Scientist: The surface our minibinder covers is mostly loops, with a short helix and a bit of strand, on a Cu-Zn family superoxide dismutase from Novosphingobium.

The target sequence is: MATANLTDGMGKSVGMARVEQTGTVMRLVAEVSGLSTGDHGIHLHTTGKCEAPAFASAGGHLNPSSHQHGSMNPAGPHLGDLPNVAVGADGKGALSFVLTGSAAELAASLLDADGTAVVVHASADDYKTDPSGNSGGRIACGVLNRPA

The starting binder, 67 residues long, is: QRPYRDEREFAEMMRRQYREYRRALARDLRKLRRRGADNEARAARIEQEYNQDFYDFARLELARLLQ

Computed backbone of the complex, before any changes:
């Protein structure tokens, strides 16, 4: 299990994400608050660094197999591609998604020396347009860390 | 990070973030090489991703400035 505290570009906490393992399956769970109403792209990124305001430090989408973006793209998806988080009028949203691959393969990708960041985007992911699903700029970021 | 107050501060912030994007790109290309997966097409695709990401950041910040 690993968790990430999600903060926006001003340092405000806007939620959390975690990965949970049950048997050979890993699930990503995210809960967000204080975000604009609508769908927000959310992705796993290649580097566990979240330097505000742009979060460029997190790197690109997690993509060990060198795929294109999108679950609806025949050349996709990235390993790090996730469904949108639907944020309601109260500014809150949640996501639960079974990650593709065995828990062993996922642990090797997510918990390596470079780490992994969870990044929330300004707009919805269209699930098909390379390289980022037209999801817009990065508005929140958190580093996945194992419990102490 | 501190909010910017004028055109000079905005430009300095944007230059700083551009440098951070270029640094992150270089790191991702090294990561690709470490996995034994580096080739021209894959490197170009990663650079395209970073160019899009920087453009998207700039659009967000400009929209915020113009509010």
């Amino acid at each position: 299990m690993a968790t990430a505290n999600l903060t926006d570009g001003m340092g405000k906490s806007v939620g959390m994400a975690r990965v949970e393992q049950t048997g050979t399956v890993m699930r990503l769970v995210a809960e967000v608050s204080g975000l604009s109403t609508g769908d927000h792209g959310i992705h796993l990124h290649t580097t566990g660094k979240c330097e505000a305001p742009a979060f460029a430090s997190a790197g690109g989408h997690l993509n060990p197999s060198s795929h294109q973006h999108g679950s609806m793209n025949p050349a996709g998806p990235h390993l790090g591609d996730l469904p949108n988080v639907a944020v309601g009028a109260d500014g809150k949203g949640a996501l639960s998604f079974v990650l593709t691959g065995s828990a062993a393969e996922l642990a090797a990708s997510l918990l390596d020396a470079d780490g992994t960041a969870v990044v929330v985007h300004a707009s919805a992911d269209d699930y098909k347009t390379d390289p980022s699903g037209n999801s817009g700029g990065r508005i929140a970021c958190g580093v996945l860390n194992r419990p102490a | 990070q501190r909010p910017y107050r004028d055109e000079r501060e905005f430009a300095e912030m944007m230059r700083r973030q551009y440098r951070e994007y270029r640094r992150a790109l270089a790191r991702d290309l090294r990561k690709l090489r470490r996995r034994g997966a580096d080739n021209e097409a894959r490197a170009a695709r990663i650079e395209q991703e970073y160019n899009q990401d920087f453009y998207d950041f700039a659009r967000l910040e400009l929209a915020r400035l113009l509010q």

How do they meet?

Colleague: The binder's first helix runs past target A54, T47 and D114, and its second past target H78, P131 and R138. All structures and outcomes here are computed predictions, with no binding measurements behind them. Each design is built on and compared with the reference, meaning the best so far.

Scientist: What does R27I+R45D do to the starting binder?

Colleague: It is predicted to impair binding. On the first helix, R27 hydrogen-bonds to target T47 and the S57 backbone, which isoleucine cannot do. On the second, R45 hydrogen-bonds to target H78 and forms a salt bridge with D130. Aspartate loses both and puts a negative charge beside that acidic residue. Either substitution could be responsible.

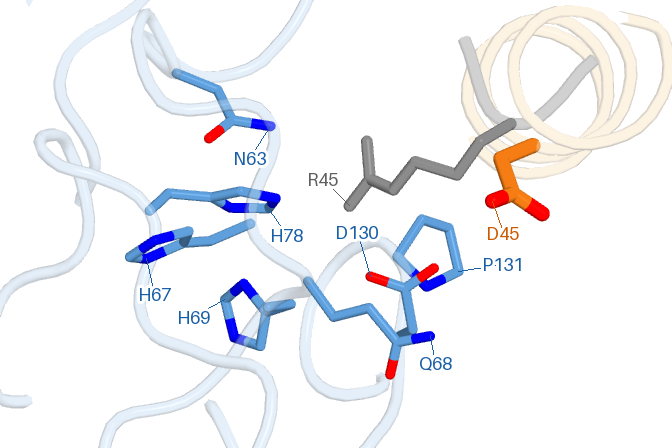
R45D near target H78 and D130, with the old side chain gray, the new one orange and target residues blue. The close-ups each come from a single predicted structure, whose polar contacts are dashed; a bond that most other predictions lack is treated as absent in the text.

Scientist: What about Q1Y+A37P, both outside the helices?

Colleague: That scores below the reference. Binder Y1 gains a contact with target M10, but proline gives up A37's faint touch on target S66, and binder R45 loses its hydrogen bond to target H78. Proline's rigidity may shift the loop between the helices.

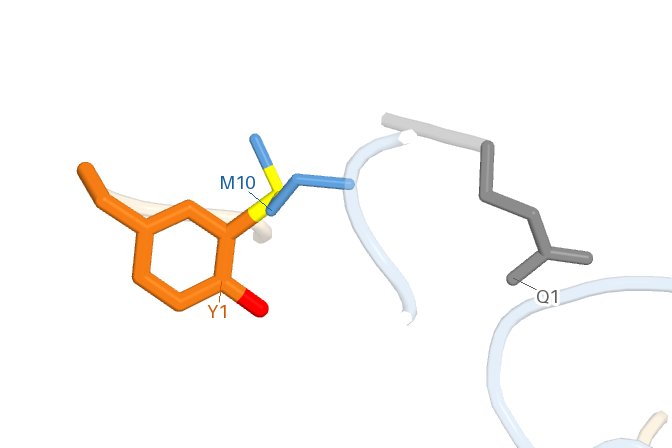
Q1Y beside target M10, with the old binder laid onto the new pose.

Scientist: And Y21F+R45Q?

Colleague: Predicted binding is essentially unchanged, so the reference stays. Phenylalanine rests against target A54 and A56 as tyrosine does, suggesting that the ring matters more than the hydroxyl. Glutamine trades arginine's links to target H78 and D130 for a hydrogen bond to the H67 backbone, which may compensate.

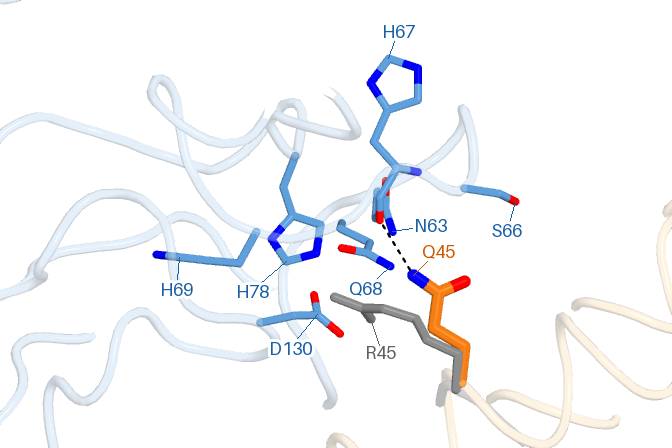
R45Q among target H67, H78 and D130.

Scientist: How does Q17M+E20L fare, on the first helix?

Colleague: The predicted effect is negative. Methionine keeps glutamine's contacts with target P53 and A54, while leucine removes a negative charge near target E51 and just grazes A56. Those local changes don't explain the drop, though farther away binder R45 loses its hydrogen bond to target H78.

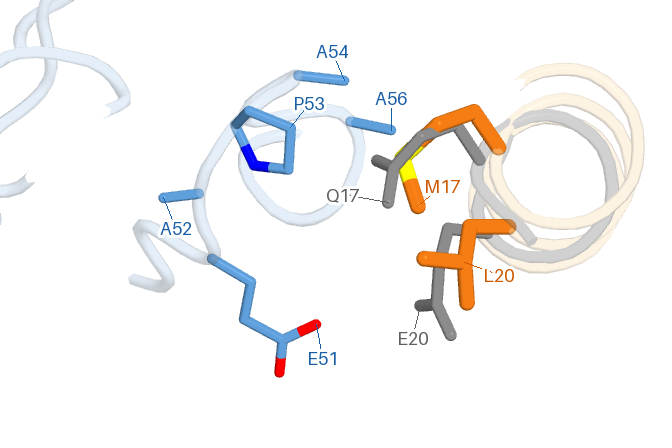
Q17M+E20L beside target E51, P53, A54 and A56.

Scientist: What happens with Q17E+L60M?

Colleague: It is predicted to improve binding and becomes the reference. Glutamate still lies against target P53 and A54. On the second helix, leucine touches target A122 and G137, whereas methionine touches G137 and I139, so its flexible chain may fit that hydrophobic strand residue well. Binder K31 also gains a hydrogen bond to target T46. Neither substitution can take the credit alone.

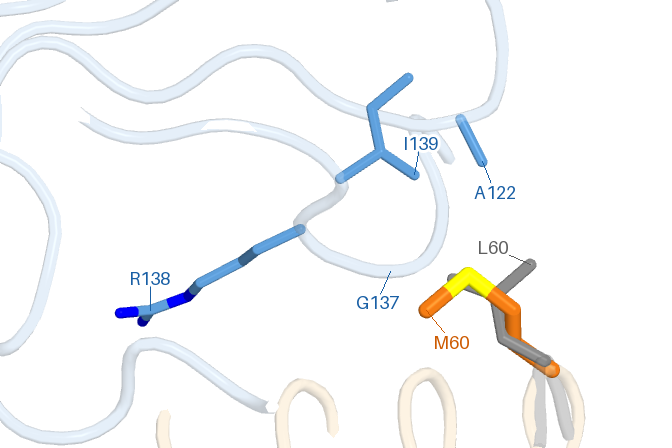
L60M near target A122, G137 and I139.

Scientist: From there, what does K31M+D56T give?

Colleague: It scores far below the reference, and the binder cannot be placed reliably. In the reference, K31 hydrogen-bonds to target T46 and forms a salt bridge with D114, while binder D56 sits against target G136. Methionine lacks lysine's charged tip, a plausible cause, but there are no trustworthy new contacts to check.

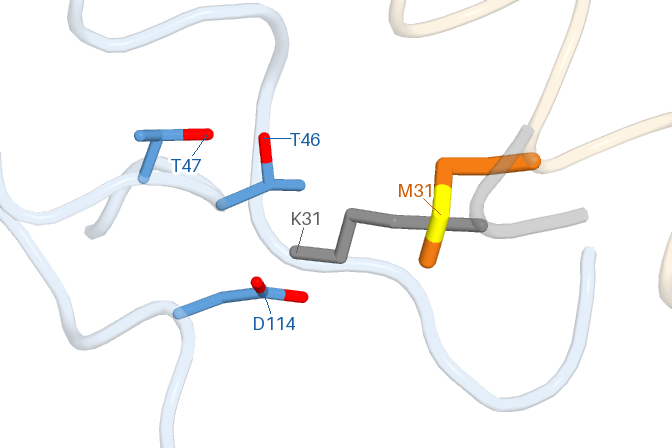
K31M beside target T46, T47 and D114.

Scientist: And E17L+R35I, both on the first helix?

Colleague: The predicted effect is strongly negative. Leucine keeps the contacts with target P53 and A54, but isoleucine loses arginine's contact with target P64. Hydrogen bonds from binder K31 to the target T46 backbone and from binder R45 to target H78 also go, as does binder Y50's packing against target G60. The pair may disturb how the whole binder sits.

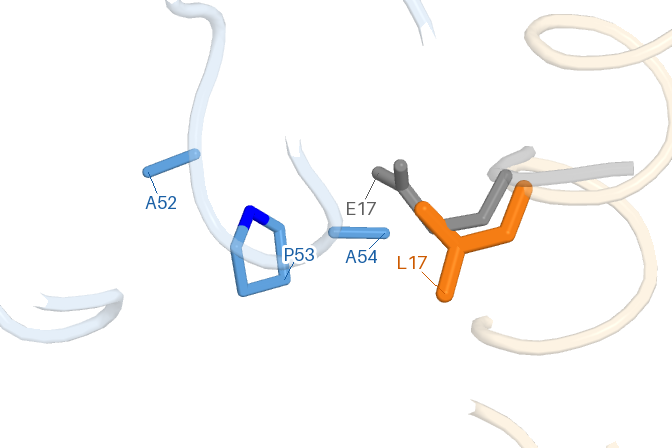
E17L beside target A52, P53 and A54.

Scientist: What is predicted for K31F+R64E?

Colleague: This design is predicted to bind much more weakly. Phenylalanine holds none of lysine's contacts with target T46 and D114, and glutamate loses R64's light brush with target M10. Binder Y21 does gain a hydrogen bond to the target A54 backbone. Both designs replacing K31 fall sharply, which suggests its charge matters, although each carries a second substitution.

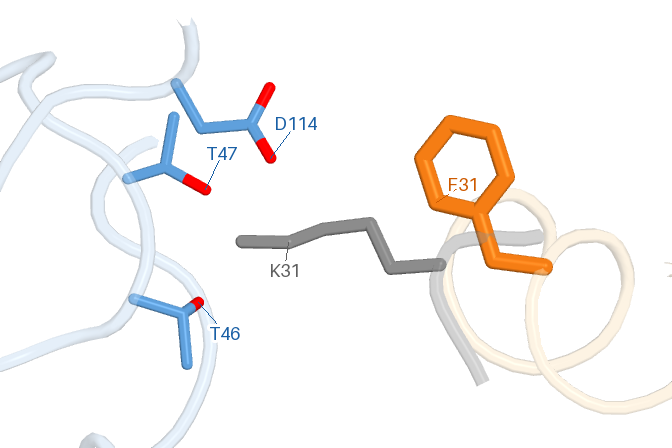
K31F near target T46, T47 and D114.

Scientist: How about E17D+Y50R?

Colleague: It is predicted to impair binding severely, leaving no dependable bound arrangement. In the reference, Y50 on the second helix lies over target G59 and G60 and hydrogen-bonds to the G60 backbone. Glycines expose flat backbone that probably suits a ring better than arginine. The shorter aspartate might also reach target P53 and A54 less well.

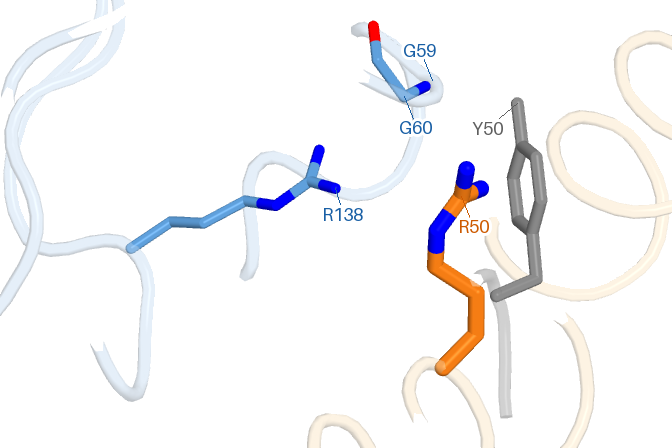
Y50R beside target G59, G60 and R138.

Scientist: What does R45Y+Y55R do, on the second helix?

Colleague: The predicted effect is positive, and both substitutions enter the reference. Tyrosine gives up the salt bridge with target D130, but hydrogen-bonds to both H78 and D130 and rests against the latter. That fit may explain the gain, which comes even as binder D28 and K31 lose hydrogen bonds to target G60 and T46, respectively. Position 55 makes no lasting target contact either way, yet could contribute indirectly.

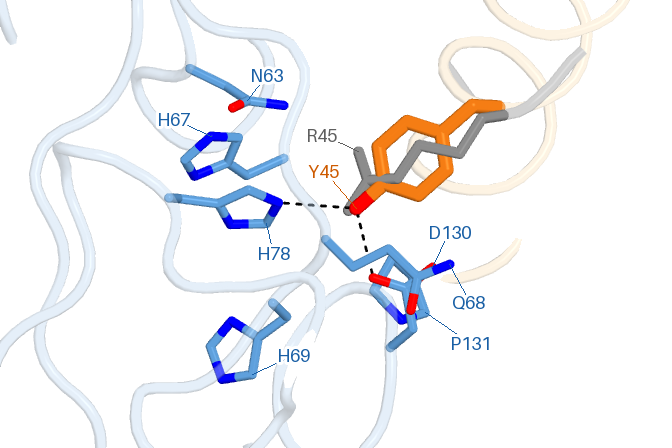
R45Y among target H67, H78 and D130.

Scientist: And Y45N+Q52R?

Colleague: That scores far below the new reference. Asparagine keeps a hydrogen bond to target D130 but loses the ring's packing and the bond to H78. Arginine retains Q52's contact with target P131 and adds a bond to the D130 backbone. Elsewhere, binder D28 and K31 gain hydrogen bonds, but binder E49 slips off target G60 and binder R27 nears the similarly charged target K49. Asparagine may be too short to span its site, though its effect isn't isolated.

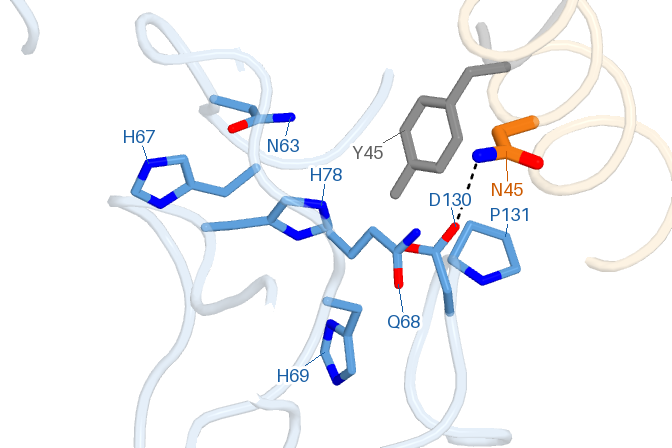
Y45N near target H78, D130 and P131.

Scientist: What comes of E20A+F57Y?

Colleague: It is predicted to bind more tightly and takes over as the reference. Alanine only skims target A56, but removes the negative charge near target E51. Tyrosine, on the second helix, covers target P53 and A54 as phenylalanine does. Reduced repulsion is plausible, but E20L removes the same charge in a design that scores lower, so side-chain size or the accompanying substitutions presumably matter too.

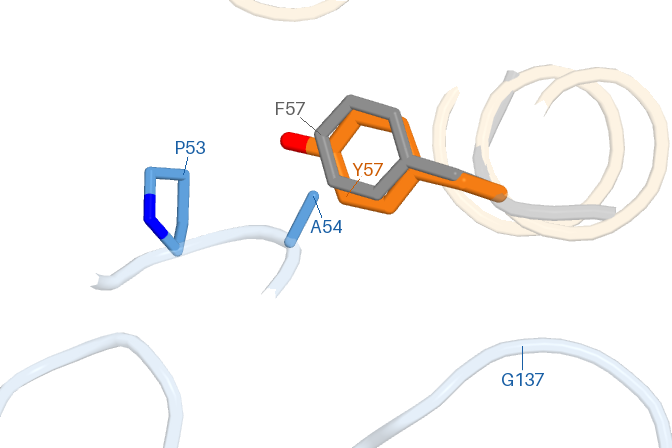
F57Y beside target P53, A54 and G137.

Scientist: How does E49P+Y57L compare?

Colleague: It has a large negative predicted effect, and the binder's position becomes uncertain. In the reference, E49 nestles against target G60 and P131 and hydrogen-bonds to the H61 backbone. Proline lacks that polar side chain and tends to break helices, while leucine removes the ring over target P53 and A54. Either could do the damage.

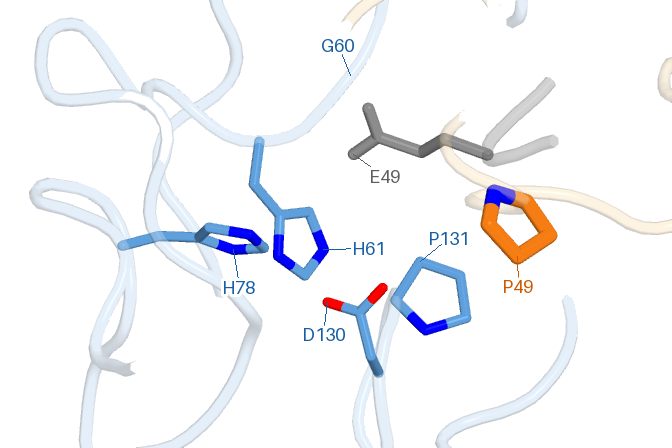
E49P near target G60, H61 and P131.

Scientist: And Y21F+A37R?

Colleague: It scores about level with the reference and isn't carried forward. Phenylalanine again preserves the contacts with target A54 and A56. Arginine reaches from the binder's loop, where alanine is disengaged, to hydrogen-bond with the target P64 backbone, and binder Y45 picks up target Q68. Extra contacts don't necessarily improve a prediction.

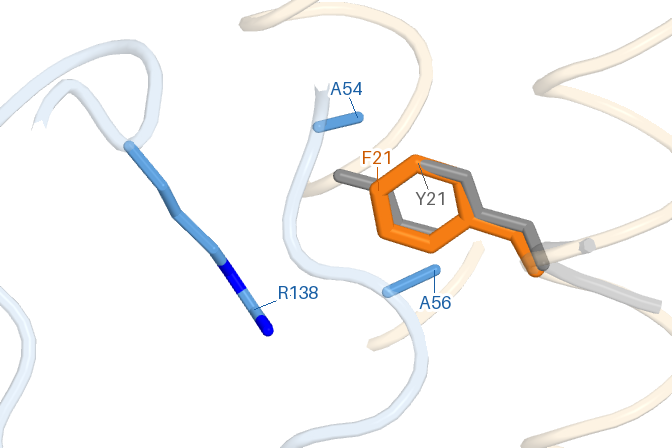
Y21F beside target A54, A56 and R138.

Scientist: What about Y57F+E61Q?

Colleague: The predicted effect is neutral, so the reference stands. Either ring at 57 covers target P53 and A54, and neither residue at 61, on the second helix, engages the target consistently. Binder P3 gains contacts with target M10 and P53. The Y57 hydroxyl looks dispensable, hinting at E20A as the source of the earlier gain, though E61Q clouds the comparison.

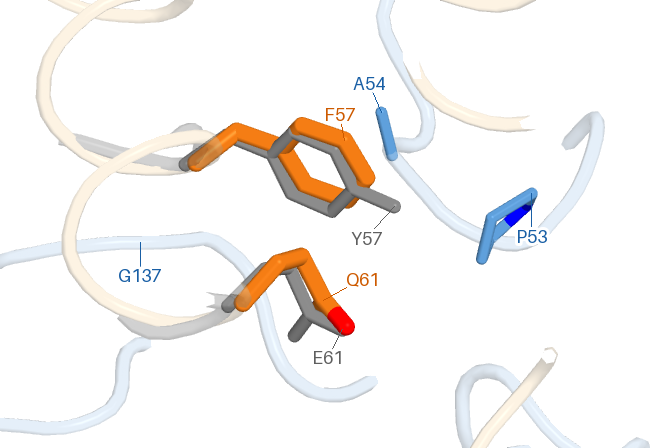
Y57F+E61Q with target P53, A54 and G137.

Scientist: What does E17W+D53W do?

Colleague: It is predicted to impair binding greatly, with no credible placement on the target. Replacing D53, on the second helix, removes the charge that pairs with target R138. Tryptophan at 17 may also crowd target P53 and A54, where glutamate fits. The two effects cannot be separated.

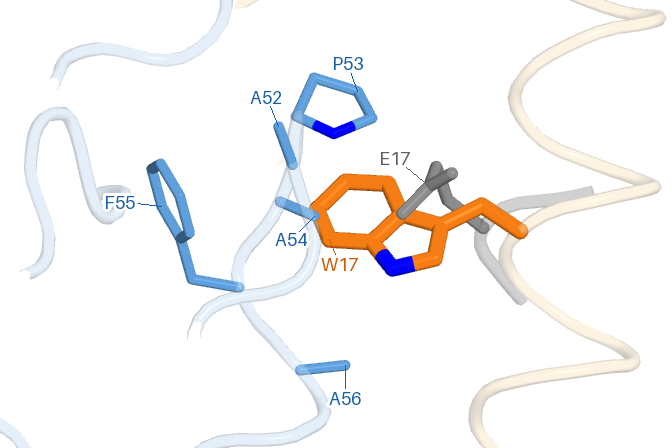
E17W near target P53, A54 and F55, with the variant laid onto the earlier design's pose.

Scientist: Which design is best overall?

Colleague: The one carrying Q17E+E20A+R45Y+Y55R+F57Y+L60M. It scores far above the start, and its interface is predicted with confidence.

Its sequence is: QRPYRDEREFAEMMRREYRAYRRALARDLRKLRRRGADNEARAAYIEQEYNQDFRDYARMELARLLQ

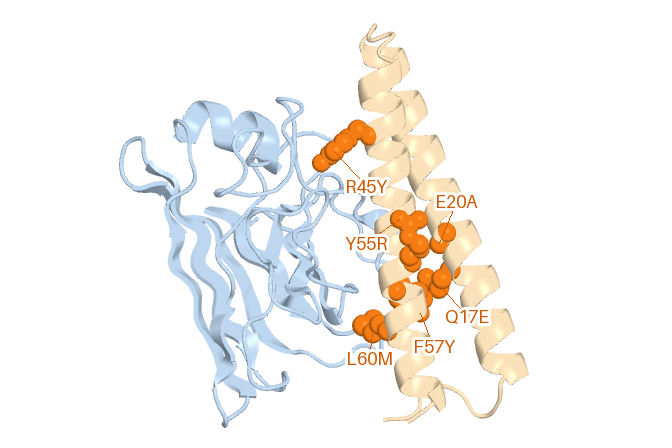
The whole final complex, with the target pale blue, the binder pale orange and side chains that differ from the start as orange spheres.

Scientist: So what does this target want from a binder?

Colleague: The predictions favor matched charges and hydrogen bonds: binder lysine 31 against target D114, aspartate 53 against target R138, arginine 27 at target T47 and S57, and glutamate 49 at the target H61 backbone. At binder position 45, they favor a tyrosine spanning target H78 and D130.

They also favor rings over the target's small residues, with binder Y50 on target G59, and tyrosine or phenylalanine at binder positions 21 and 57 around target P53, A54 and A56. The best design adds methionine 60 reaching target I139, glutamate 17 against target P53 and A54, and a small, uncharged residue at 20 near target E51.

Because the substitutions come in pairs, each preference is an inference. With that caution, the predictions argue against hydrophobic replacements at binder positions 17, 27, 31, 35 and 53, aspartate or asparagine at 45, arginine at 50, and proline within the second helix.